Side-chain choices in a minibinder against endolysin

The target is an endolysin: MVEINNQRKAFLDMLAWSEGTDNGRQKTRNHGYDVIVGGELFTDYSDHPRKLVTLNPKLKSTGAGRYQLLSRWWDAYRKQLGLKDFSPKSQDAVALQQIKERGALPMIDRGDIRQAIDRCSNIWASLPGAGYGQFEHKADSLIAKFKEAGGTVREIDV

We begin with this 91-residue minibinder: MKKELKYFFRLAFSTDEGYDAYEKFAKKVVKKLKKKYGKKLENLNTWEFWQVSIIADLGVDLSENPYGEFAEEILEAAKKFAKKLYKKVNQ

Folding the sequences together gives this model.
Amino acid sequence: MVEINNQRKAFLDMLAWSEGTDNGRQKTRNHGYDVIVGGELFTDYSDHPRKLVTLNPKLKSTGAGRYQLLSRWWDAYRKQLGLKDFSPKSQDAVALQQIKERGALPMIDRGDIRQAIDRCSNIWASLPGAGYGQFEHKADSLIAKFKEAGGTVREIDV
Amino acid sequence: MKKELKYFFRLAFSTDEGYDAYEKFAKKVVKKLKKKYGKKLENLNTWEFWQVSIIADLGVDLSENPYGEFAEEILEAAKKFAKKLYKKVNQ
């Protein structure tokens, strides 16, 4: 089970903002942990809500919780981590495990946030990809949110 | 990361349709790996195949993963299928 600390908490807060579940605009009773893709809320944390939402004729998703995890990836991670519910703590544990799998935990801990964002771009579609120009601008917005959440960014003044 | 592999992972994580496409091809790859390596990979499933592929592609430490000694073989198989899947989806 991945341990949480201030840097890791700030990175999770940044992800929630990026995914739109905890951004001051999305209705939520609990910092985005109760959000179903499309904006509907759920109340029962005993399991992933498993609601398949049609977002448009070509796109369906079961994304739920603060970090918008699909129900089928939840099934795999809950088994791997021995999780008994979809509580906020369990949602954080899965997200931290995914971050660990990308080697981003040490980067977060030492404040290499741009590197960490790049490592995680294959999990969360809201994170910047390999774009030109706009990629750096979007990363700067995410880094600003990380700092607002109490995270420390490594100085580049070398 | 190869563009084909990155596309495959992004598709699998962002939509249920992408997950279904992932499973369809991952099952074929795992079956081939089991046939080639026998008892050493007899318990490999599609989840572990995916997990090792991502970790290996990023050069992250696999010492805690039970299939880490096959990381190179698993990643190469993933790259081949990602390339085929990318062509099929984008043709």

The site offers nonpolar surface at target W73, Y77 and I123, charges at R72, E101, R102 and R119, and a strand and loop running from L59 to T62. The binder meets it mainly with its first three helices. All structures and binding outcomes here are computed, and none has been tested experimentally.

Mutations are always in the binder. Each variant is made from, and compared with, the best design so far, which we call the template.

Binder A12, in helix 1, hydrogen-bonds through its backbone to target W73. What's the predicted verdict on A12F?

Result: Unfavorable, with far weaker binding expected. The variant cannot be placed reliably on the target, so we have no contacts to read. A phenyl ring may simply not fit where the backbone comes so close to W73.

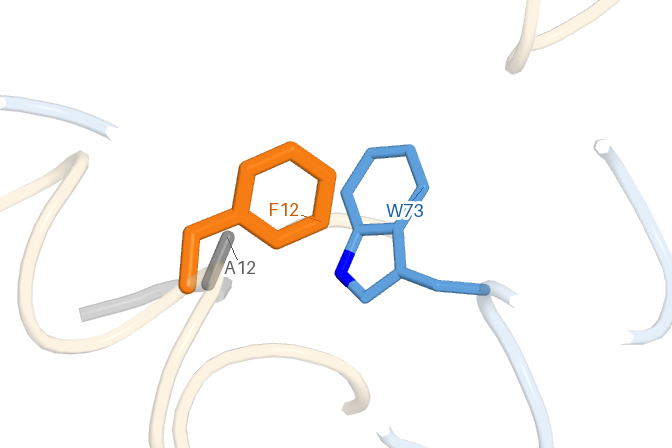
A12F beside target W73, with the old side chain gray, the new one orange and target residues blue. These views use one predicted model apiece and draw its polar contacts as dashes; the description keeps to bonds found in a majority of the models.

Binder S14 grazes target S61 and L70, while binder E17 brushes K58, L59 and K60. Is S14R/E17L predicted to bind worse than the template?

Result: Yes, it is worse. R14 gains a salt bridge to target E19 and a backbone hydrogen bond to S61, but L17 has no lasting partner, and binder L58 stops packing against target R119. The losses may outweigh the gains, though we cannot blame either mutation alone.

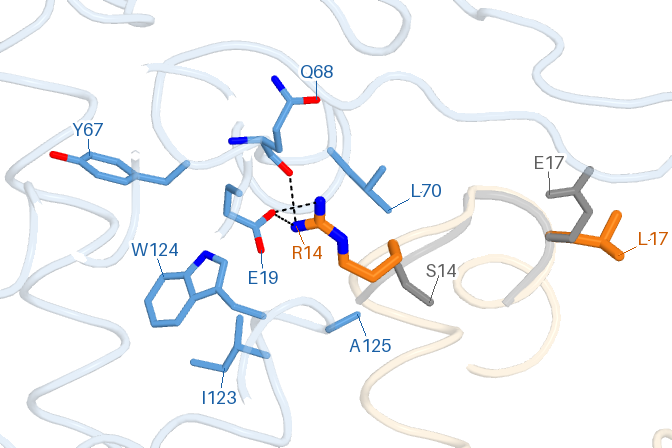
S14R/E17L, with target residues including E19, L70 and I123.

In helix 3, binder Q51 hydrogen-bonds to target Q80 and E101. Would Q51Y help or hurt the modelled interaction?

Result: Neither, really. The tyrosine rests against E101, and that packing perhaps offsets the lost hydrogen bonds. We keep Q51.

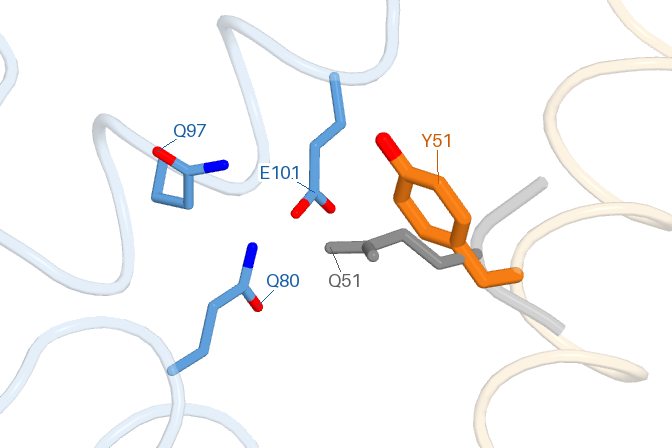
Q51Y with target Q80, Q97 and E101.

Binder F9, in helix 1, only skims target N122. Does F9R weaken or strengthen the predicted association?

Result: It does neither. Arginine makes the same glancing contact, probably too little for its charge to matter. The template stands.

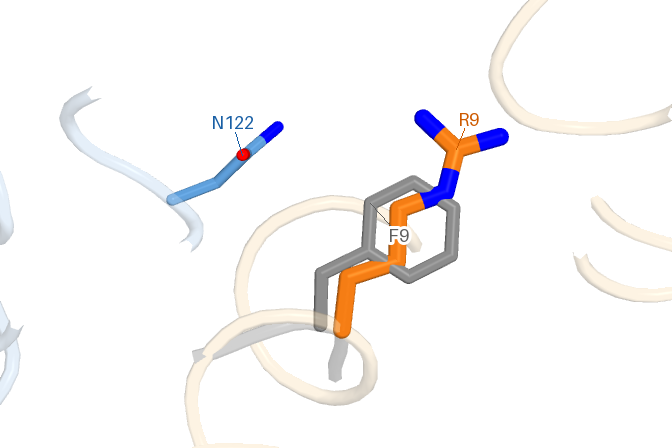
F9R next to target N122.

Binder D16, in helix 2, lies against target L52, hydrogen-bonds to T62 and forms a salt bridge with R72. Binder Q51 bonds to target Q80 and E101, and binder L58 leans on R102 and R119. What's the computed verdict on D16F/Q51Y/L58T?

Result: Unfavorable, with far weaker predicted binding and no dependable model of the complex. Q51Y is tolerated alone, so suspicion falls on the other two. Phenylalanine cannot reproduce the polar bonds of D16, although L58T may also contribute.

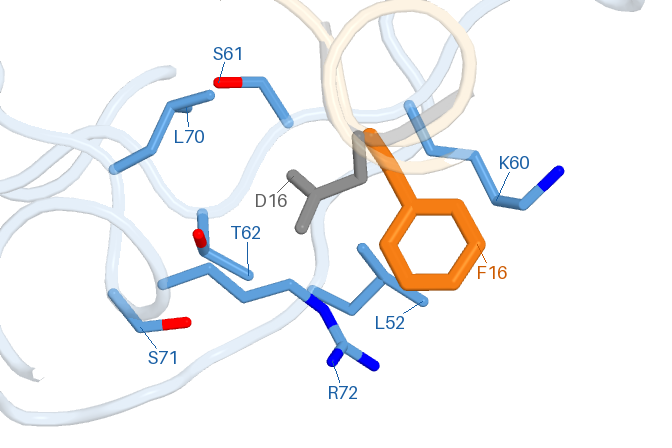
D16F among target residues including L52, T62 and R72.

Take that same aspartate, with its bonds to target T62 and R72, and lengthen it by one carbon. Is D16E expected to bind worse than the template?

Result: No, it is better, and it becomes the template. E16 keeps the old partners, adds packing against target K60 and S61, and makes backbone hydrogen bonds with K60 and R72. Binder E17 now pairs with target K60, and binder R10 and S14 gain hydrogen bonds, although V60 leaves target R102 and G103. The extra reach likely lets the acid hold R72 while its backbone settles against the strand.

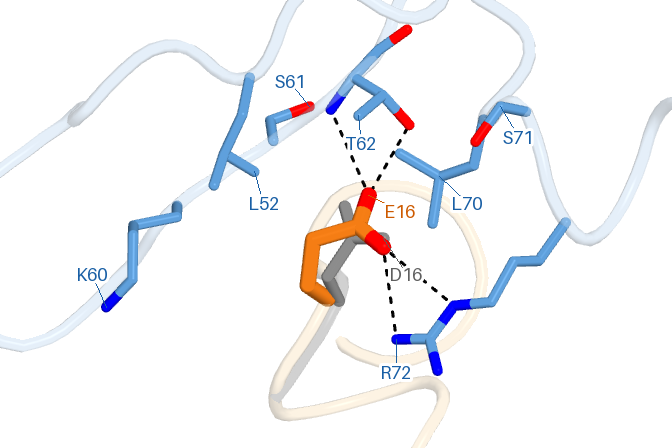
D16E with target L52, K60, S61, T62 and R72.

Binder F13 sits against target W73 and I123, and binder W47 against W73 and Y77. Would F13M/W47L help or hurt the predicted interaction?

Result: Help, by a large margin, and both mutations carry forward. M13 keeps the same partners, while L47 touches A76 and Q80 as well as W73 and Y77. Binder Q51, I55 and V60 regain contacts with target Q80, E101 and R102, respectively. Slimmer hydrophobic side chains may let helix 3 seat better, but we cannot divide the credit.

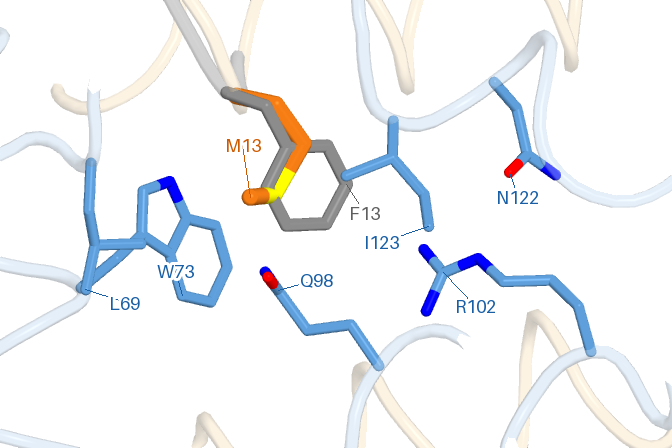
F13M among target residues including L69, W73 and I123.

Binder W50 contacts target W73, binder I54 contacts R102, and Y86, in helix 4, has no stable contact with the target. Does W50F/I54L/Y86Q weaken or strengthen the modelled association?

Result: It weakens it, so the template stays. F50 and L54 keep the same partners and Q86 remains out of contact, which leaves the drop unexplained.

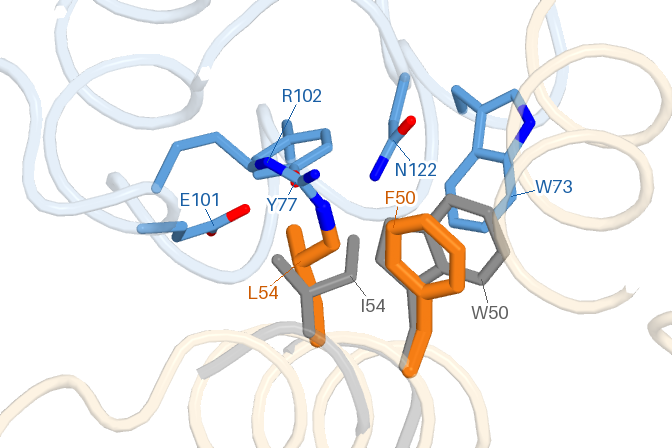
W50F and I54L with target W73, Y77, E101 and R102.

Binder Y7 lightly touches target Y132, while binder I54 and I55 lie against R102 and E101, respectively. What's the predicted verdict on Y7F/I54V/I55A?

Result: Favorable, with stronger binding expected, and all three enter the template. F7 has no steady partner, V54 still meets R102, and A55 hardly reaches E101. No new contact accounts for the gain. Smaller side chains might ease crowding along helix 3, but none of these mutations is tested alone.

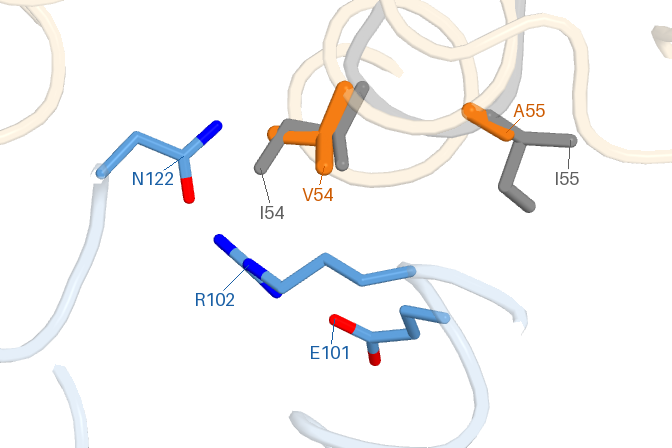
I54V and I55A with target E101, R102 and N122.

Binder R10 now hydrogen-bonds to the backbone of target S121 and rests on N122 and A125. Is R10L predicted to bind worse than the template?

Result: No, it is equivalent, and R10 stays. Leucine spreads over target N122 through A125 and also A130, and binder K6 gains a hydrogen bond to the backbone of target G129. These contacts seem to make up for the lost bond.

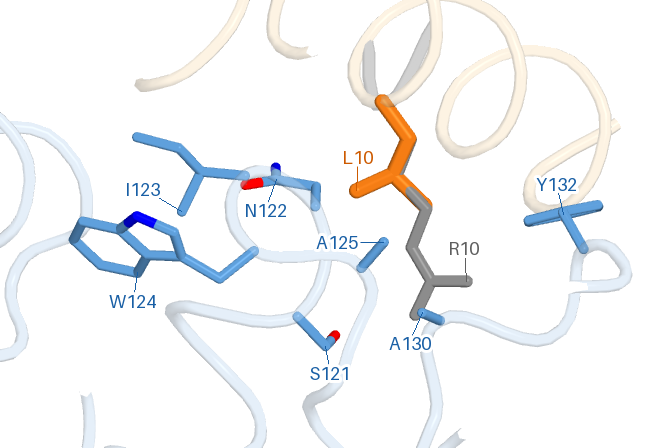
R10L with target S121 through A125, A130 and Y132.

Binder K6 hydrogen-bonds to target S121 and touches N122, while binder L47 nestles among W73, A76, Y77 and Q80. Would K6R/L47E help or hurt the computed interaction?

Result: Hurt, so neither is kept. R6 still bonds to S121 and adds a salt bridge to target D118, but E47 retains only A76. The likelier cause is a charged carboxylate facing a largely nonpolar patch, although the pair does not isolate it.

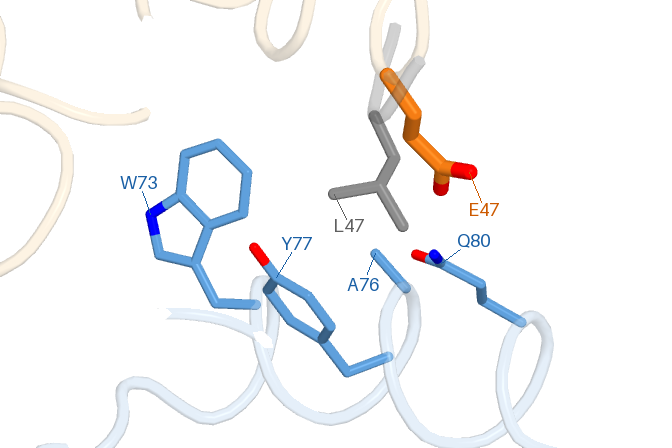
L47E with target W73, A76, Y77 and Q80.

Binder R10 meets target S121, N122 and A125, the backbone of binder S14 bonds to S61, and binder V54 touches R102. Does R10T/S14N/V54I weaken or strengthen the predicted association?

Result: It does neither, and the template is unchanged. T10 scarcely reaches the target, N14 bonds to the backbone of target I123 instead of S61, and I54 stays against R102. Either each change is mild or their effects cancel.

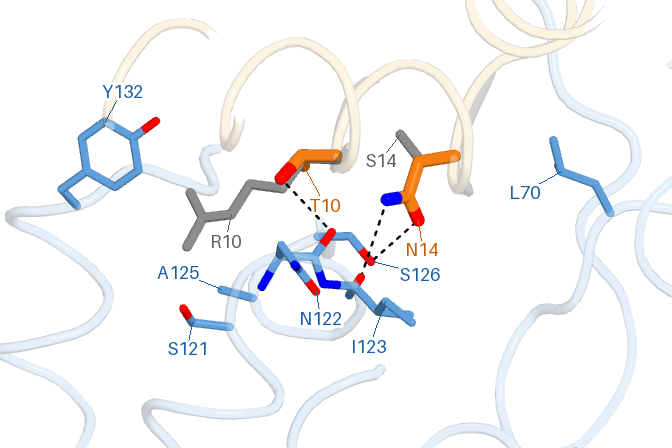
R10T and S14N near target S121, N122, I123 and A125.

Consider binder S14 again, bonded to target S61, together with binder L58, which lies along target R102 and R119. What's the modelled verdict on S14N/L58N?

Result: Indifferent, with no real change predicted, so neither is adopted. N14 again finds the I123 backbone. N58 keeps both arginines and adds a backbone hydrogen bond to R119, suggesting that this charged surface accepts a polar neighbor too.

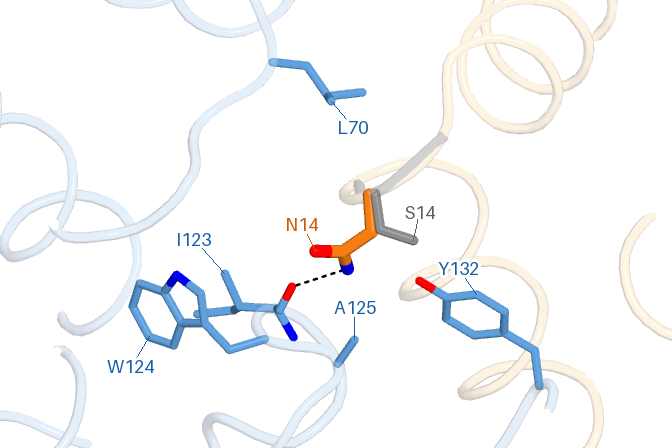
S14N near target L70, I123, W124 and A125.

Return to binder R10, with its bond to target S121 and its packing against N122 and A125. Is R10V expected to bind worse than the template?

Result: No, it is about the same, and we keep arginine. Valine touches target N122, A125 and Y132, and binder K6 again bonds to target G129. Together with the leucine and threonine variants, this suggests that position 10 needs no positive charge.

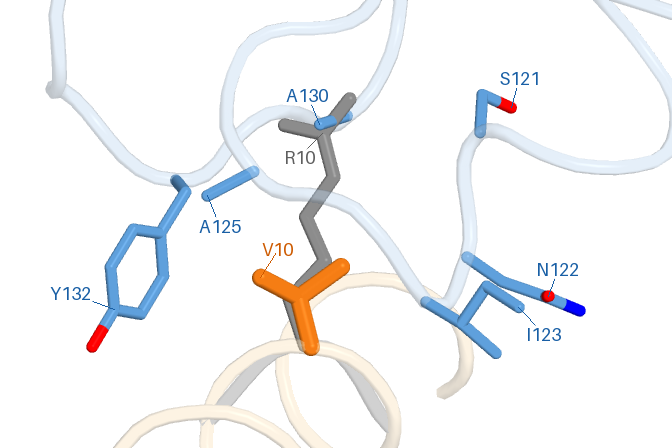
R10V among target residues including N122, A125 and Y132.

Binder Y19, in helix 2, presses against target R72 and W73. Would Y19I help or hurt the predicted interaction?

Result: Neither, really, and Y19 remains. Isoleucine keeps both partners and adds target L70, while binder V60 loses target G103. Nonpolar bulk appears sufficient here, with or without a ring.

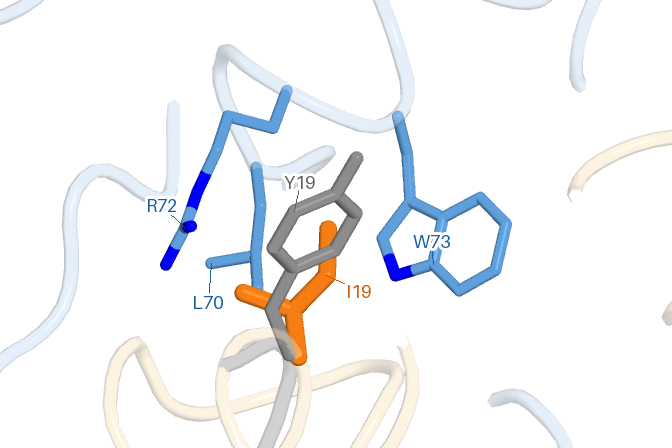
Y19I with target L70, R72 and W73.

The best design overall carries Y7F/F13M/D16E/W47L/I54V/I55A and is predicted to bind far better than the start: MKKELKFFFRLAMSTEEGYDAYEKFAKKVVKKLKKKYGKKLENLNTLEFWQVSVAADLGVDLSENPYGEFAEEILEAAKKFAKKLYKKVNQ

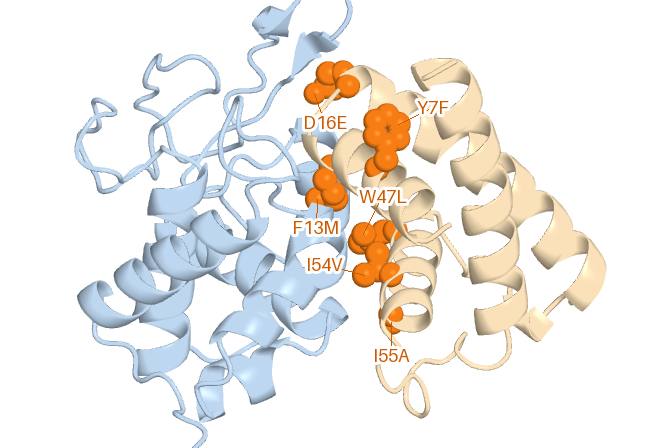
The final complex, with the target pale blue, the binder pale orange and side chains that differ from the start as orange spheres.

So what does this target want from a binder? The predictions favor glutamate at binder position 16, linking target K60, T62 and R72, with E17 and D20 as acidic partners for K60 and R72. Around target W73 they favor a small residue at 12 and the nonaromatic hydrophobic pair M13 and L47, with W50 alongside. Facing target E101 and R102, they favor compact V54 and A55, at least in company with F7.

Binder positions 9, 10, 19 and 51 accept the alternatives tried with little predicted change, as do 14 and 58 when both become asparagine. The predictions argue against a bulky ring at 12 and, less directly because other mutations accompany them, against phenylalanine at 16 or an acid at 47. An added salt bridge is no guarantee, since both variants whose new arginine forms one are predicted to bind worse.